Antibody variants against a DUF2190 family protein

A tyrosine on a strand of the target, a DUF2190 family protein from Vibrionaceae, is the landmark of this binding site. Heavy-chain loops of the starting antibody Fv gather around it, while the light chain meets a neighbouring target loop. None of these antibodies has been made or assayed, so all structures and outcomes are predictions.

Target sequence: MRLLATNENLTLTAPSGGVQYGVPLKMGVVLVIPAMTVAEGQPFTGEVQGVFVGFPLKDGDTPNYAGEYAYFDSAASEFTLTKLTAPDDKPVGAFITEHETQALYVPGIL

Starting antibody: VH: QVQLVQSGAEVKKPGASVKVSCKASGYNFIDDGINWMRQAPGQGLEWMGWILPYFDLTTYADKFQGRVTFTLDTSISTAYMELSRLRSDDTAVYYCARLELETHTWALDYWGQGTLVTVSS VL: DVVMTQSPLSLPVTLGQPASISCRSSQSLLHASGKNLLHWYLQKPGQSPQLLIYLASNRASGVPDRFSGSGSGTDFTLKISRVEAEDVGVYYCMQSIQLPYTFGQGTKLEIK

Antibody residues are marked HC (heavy chain) or LC (light chain) and numbered sequentially along each chain. Unmarked residues, such as that tyrosine, Y69, belong to the target. Each design modifies the baseline, the best antibody so far.

Design 1. LC S33 rests against T62. What does an added methyl group do, with S to T at LC position 33? Result: a predicted loss, so the starting antibody remains the baseline. No reliable pose emerges. The branched side chain may crowd the target loop, but no contacts are available to confirm this.

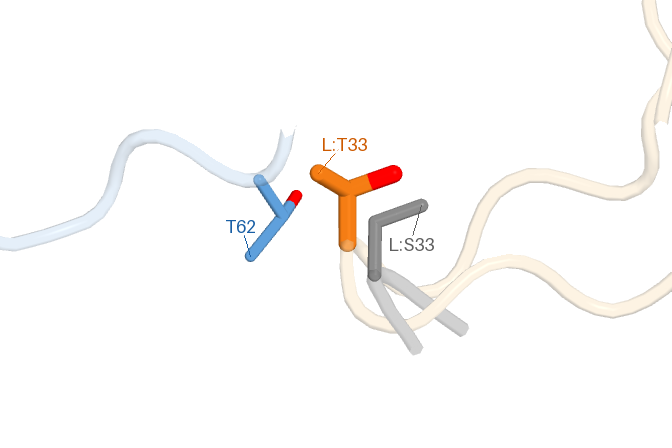
S to T at LC position 33 beside T62, with the old side chain gray, the new one orange and target residues blue. Dashes in these pictures mark polar contacts in a single prediction; some don't hold up in repeat predictions, and the text doesn't count them.

Design 2. HC F55 lies against Y69, P91, V92, G93, P107 and L110. LC H31 touches T62 and N64 and hydrogen-bonds to the P63 backbone. What follows from F to S at HC position 55 with H to S at LC position 31? Result: computed binding goes down. The complex cannot be modelled with confidence. Serine probably cannot cover the surface either ring does, though the two effects are not separated.

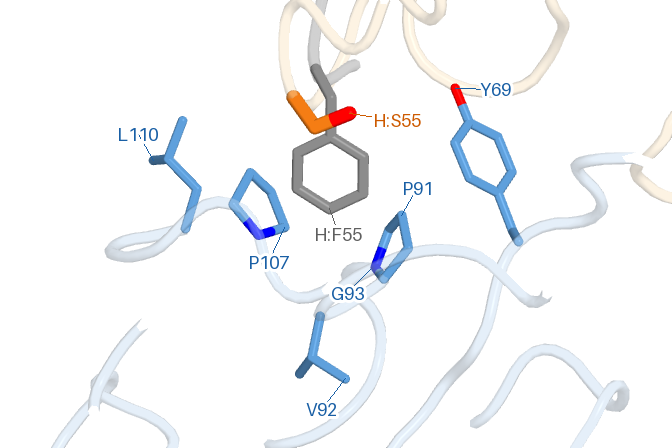
F to S at HC position 55, with Y69, P91, V92, G93, P107 and L110.

Design 3. HC G33, in CDR-H1, has no lasting contact with the target. How does G to L at HC position 33 fare? Result: a large predicted gain, and this becomes the baseline. The leucine only grazes A66 and G67, but HC L101 now reaches Y69 and HC W106 hydrogen-bonds to E68. Contacts from HC Y54 to K90 and LC S33 to T62 disappear, as does the hydrogen bond from HC H104 to the L81 backbone. Leucine may work indirectly, filling space and settling the surrounding loops.

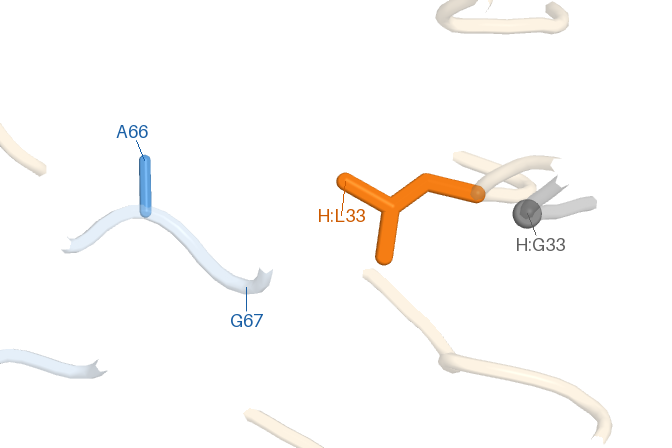
G to L at HC position 33, with A66 and G67.

Design 4. HC Y54 contacts Y69, P91 and L110, and its backbone hydrogen-bonds to Y69. Does removing its hydroxyl, with Y to F at HC position 54, matter? Result: computed binding is about unchanged, and the baseline keeps tyrosine. Phenylalanine preserves the backbone bond and the packing with Y69 and P91, trading L110 for I109. The hydroxyl appears dispensable.

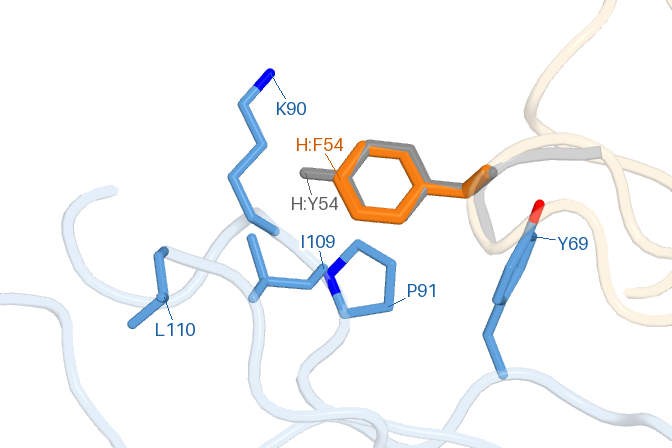
Y to F at HC position 54, with Y69, K90, P91, I109 and L110.

Design 5. HC L33 brushes A66 and G67, and the backbone of LC S96 hydrogen-bonds to N64. What about L to I at HC position 33 with S to E at LC position 96? Result: the pair underperforms badly in silico and is dropped. There is no dependable pose to inspect. Isoleucine's branch near the backbone or glutamate's size and charge could each be responsible.

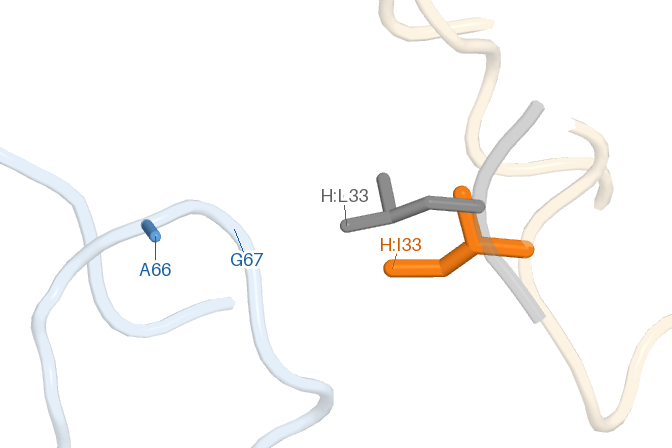
L to I at HC position 33, with A66 and G67.

Design 6. HC Y54 offers both a backbone bond to Y69 and packing against Y69, P91 and L110. How does a smaller polar residue do, with Y to N at HC position 54? Result: the mutation is expected to hurt. Asparagine keeps both interactions with Y69 but misses P91 and L110. Since phenylalanine is tolerated, the broad aromatic ring is probably what counts.

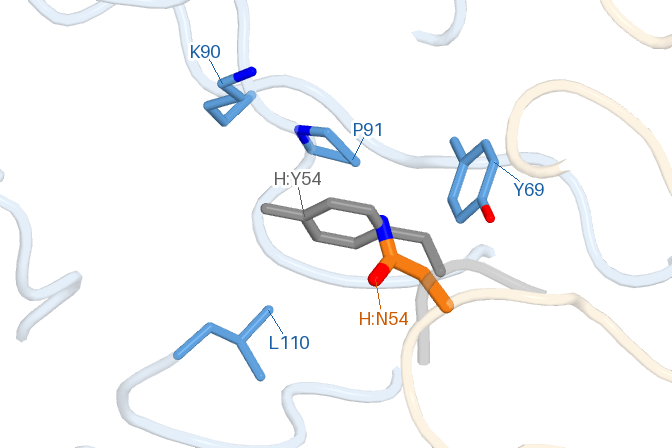
Y to N at HC position 54, with Y69, K90, P91 and L110.

Design 7. HC L57 leans on Y105, while LC L37 just reaches N64. What comes of L to W at HC position 57 with L to Q at LC position 37? Result: a large predicted loss. The antibody's placement becomes uncertain. Tryptophan may be too bulky beside Y105, but the polar glutamine could also contribute.

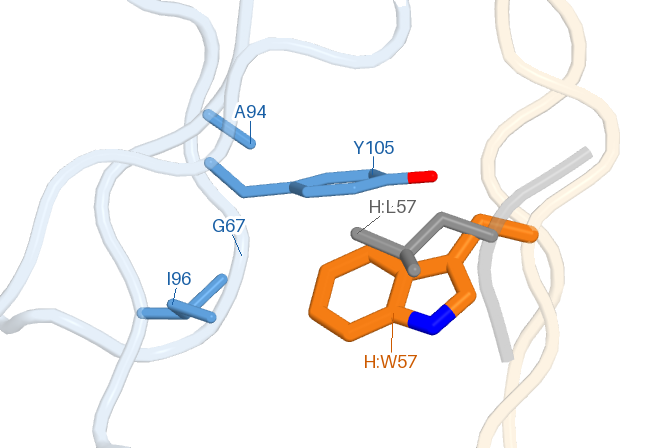
L to W at HC position 57, with G67, A94, I96 and Y105.

Design 8. HC D31 forms a salt bridge with K83, and HC L101 sits against E68 and Y69. What happens with D to S at HC position 31 and L to V at HC position 101? Result: computed binding falls sharply. Serine loses the salt bridge and only skims Y69, while valine retains E68 alone. HC W50 leaves A66, although HC L33 settles onto G67 and LC L37 onto N64. Lost charge pairing and thinner coverage of Y69 are both plausible causes.

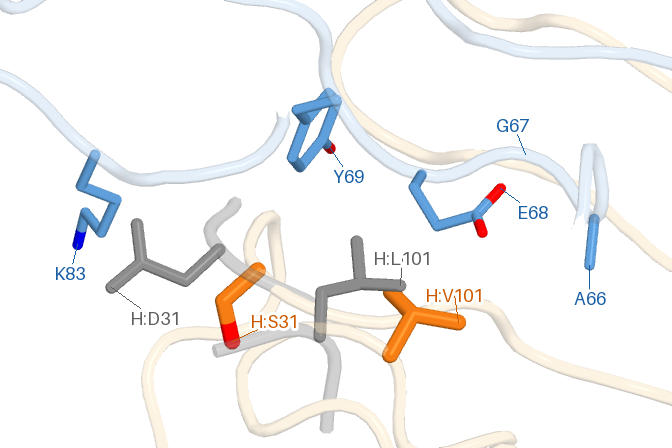
L to V at HC position 101 and D to S at HC position 31, with A66, G67, E68, Y69 and K83.

Design 9. In the baseline, HC D31 still pairs with K83. What does D to S at HC position 31 do alone? Result: it underperforms in silico, though less than the double mutation. Serine gains a backbone hydrogen bond to Y69, but the salt bridge goes. So do the hydrogen bonds from HC Y54 to Y69 and HC W106 to E68, and the HC F55 contact with V92. The negative charge seems useful, and valine probably deepens the loss in design 8.

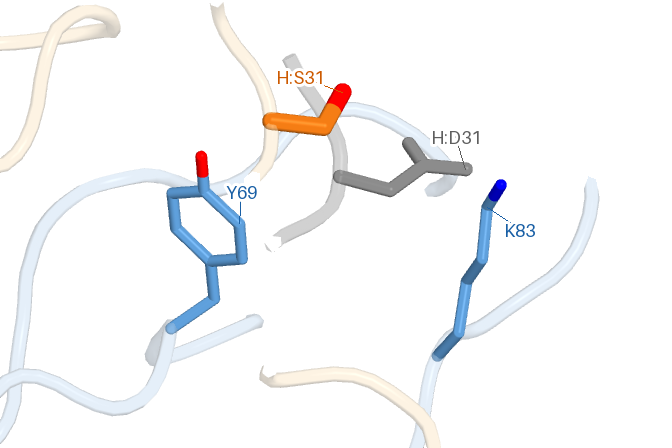
D to S at HC position 31, with Y69 and K83.

Design 10. HC W50, in CDR-H2, covers A66 and G67 and hydrogen-bonds to the A66 backbone. How does W to Y at HC position 50 compare? Result: it outperforms the baseline in silico and is carried forward with HC L33. Tyrosine keeps the packing without that hydrogen bond, while HC W106 gains contact with L81 and LC L99 with A66. A smaller ring may let neighbouring side chains approach this stretch of small target residues.

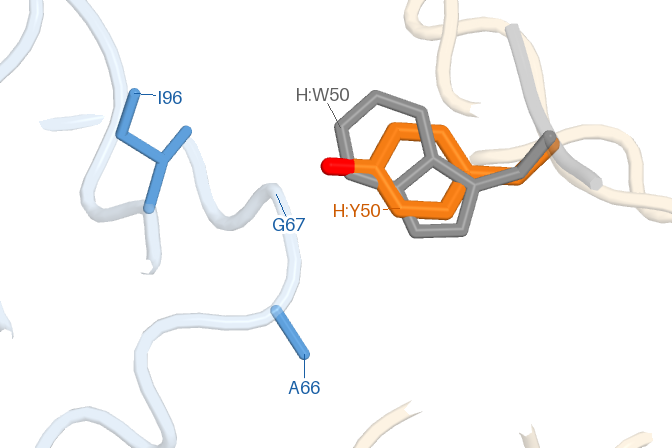
W to Y at HC position 50, with A66, G67 and I96.

Design 11. HC L52 presses against Y69, and LC H31 contacts T62 and bonds to the P63 backbone. What is the effect of L to I at HC position 52 with H to T at LC position 31? Result: the pair is expected to hurt considerably. No trustworthy pose is obtained. Threonine may be too short to replace histidine, and isoleucine's shape may also matter.

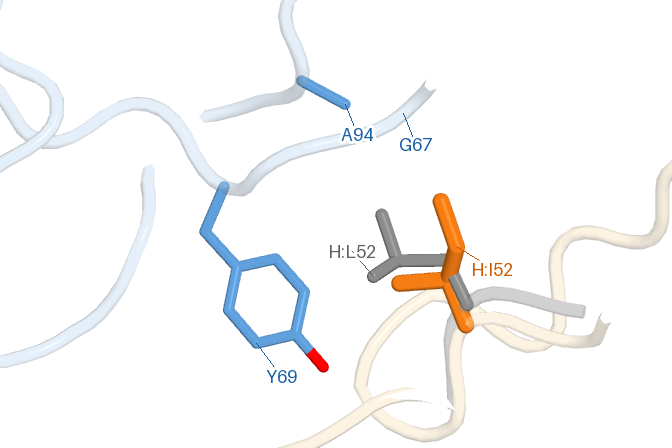
L to I at HC position 52, with G67, Y69 and A94.

Design 12. HC P53 lightly touches Y69. HC W106 contacts N64, E68 and L81 and hydrogen-bonds to E68. How do P to F at HC position 53 and W to Y at HC position 106 fare together? Result: computed binding goes down steeply. Phenylalanine still only brushes Y69, and tyrosine keeps the N64 and E68 interactions while exchanging L81 for A66. LC I97 gains a backbone bond to N64, and LC L99 leaves A66. These modest shifts do not explain so large a loss, though removing proline might disturb CDR-H2.

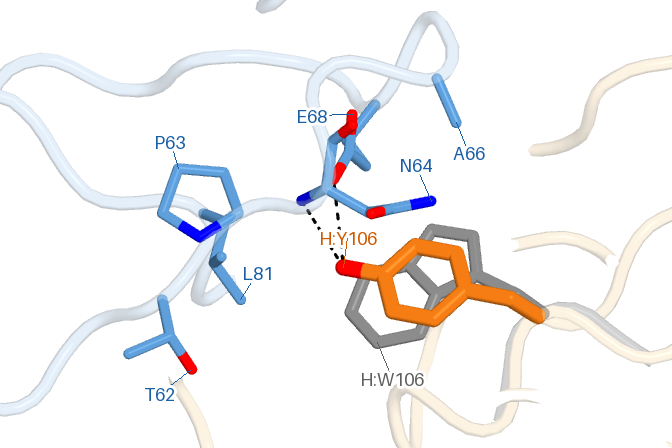
W to Y at HC position 106, with T62, P63, N64, A66, E68 and L81.

Design 13. HC L52 has Y69 as its packing partner. What does L to I at HC position 52 do by itself? Result: a predicted loss, milder than in design 11. Isoleucine touches G67 as well as Y69, HC L33 meets G67, and HC Y50 bonds to the G67 backbone. However, HC W106 leaves L81 and LC L99 leaves A66. Moving the branch may shift how the antibody sits, and the LC H31 mutation probably adds its own cost in design 11.

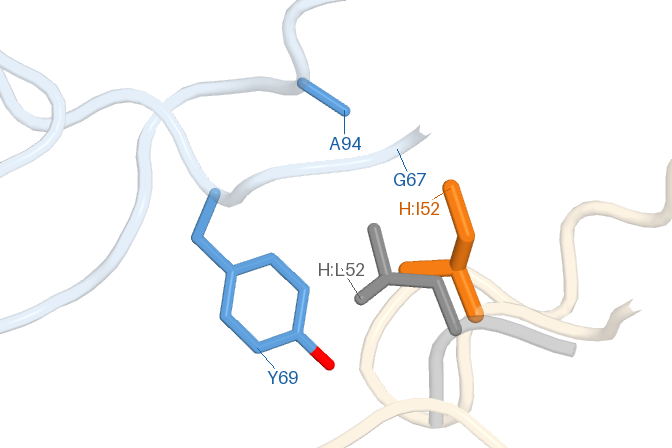
L to I at HC position 52, beside G67, Y69 and A94.

Design 14. LC L37 and LC I97 each make glancing contact with N64. What do polar replacements bring, with L to H at LC position 37 and I to S at LC position 97? Result: the design underperforms in silico. The new histidine and LC H31 both hydrogen-bond to N64, which serine only grazes. HC W106 gains A66 but loses L81 and its bond to E68. The new bonds may not repay that disturbance or the cost of shedding water.

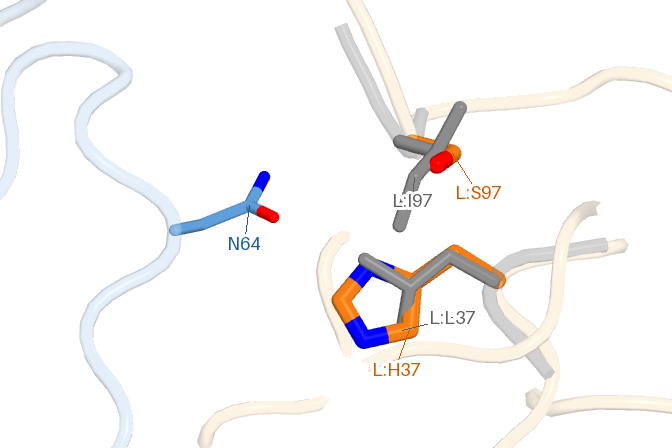
L to H at LC position 37 and I to S at LC position 97, with N64.

Design 15. In CDR-H3, HC T103 makes no persistent target contact, and HC H104 rests on L81. What follows from T to S at HC position 103 with H to R at HC position 104? Result: computed binding goes up, and both mutations are kept. Serine likewise has no steady contact, while arginine holds L81 and adds a hydrogen bond to T82. HC Y50 bonds to the G67 backbone, and HC W106 leaves L81. Arginine's reach is a plausible reason, but neither mutation is tried alone.

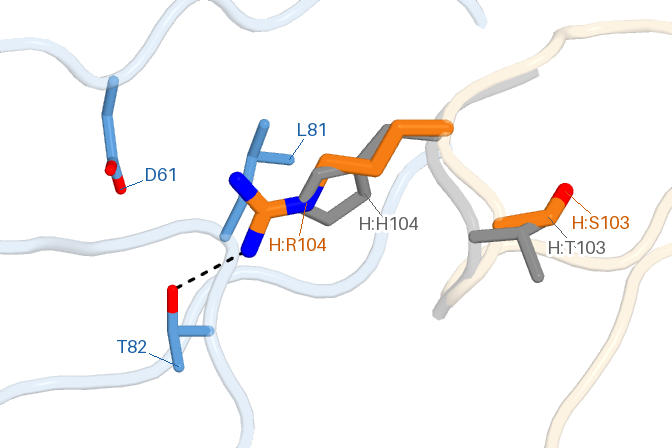
H to R at HC position 104 and T to S at HC position 103, with D61, L81 and T82.

Design 15 is the best overall, with a large predicted gain over the start and a confidently modelled interface. Its mutations are all in the HC: G to L at position 33, W to Y at position 50, T to S at position 103 and H to R at position 104.

Final antibody: VH: QVQLVQSGAEVKKPGASVKVSCKASGYNFIDDLINWMRQAPGQGLEWMGYILPYFDLTTYADKFQGRVTFTLDTSISTAYMELSRLRSDDTAVYYCARLELESRTWALDYWGQGTLVTVSS VL: DVVMTQSPLSLPVTLGQPASISCRSSQSLLHASGKNLLHWYLQKPGQSPQLLIYLASNRASGVPDRFSGSGSGTDFTLKISRVEAEDVGVYYCMQSIQLPYTFGQGTKLEIK

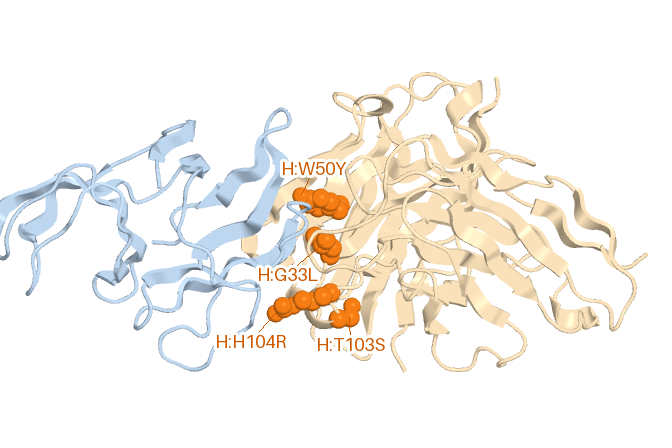
The whole final complex, with the target pale blue, the antibody pale orange and side chains that differ from the start as orange spheres.

For this target, the predictions favor a hydrophobic cradle around Y69: leucines at HC 52 and HC 101, an aromatic ring at HC 54, and HC F55 extending across P91, V92, G93 and P107. Backbone bonds from HC I30 and HC Y54 accompany that packing, and HC L57 meets Y105. Near A66 and G67, they prefer leucine to glycine at HC 33 and tyrosine to tryptophan at HC 50.

They also favor an acidic residue at HC 31 facing K83, and HC S103 together with HC R104 near L81 and T82. The best model keeps HC W106 on N64 and E68, with LC H31 and LC S96 along the loop from T62 to N64. The predictions argue against losing the HC 54 ring or the salt bridge, introducing a branch near the backbone at HC 52 or LC 33, and making both LC 37 and LC 97 polar, even when that adds hydrogen bonds.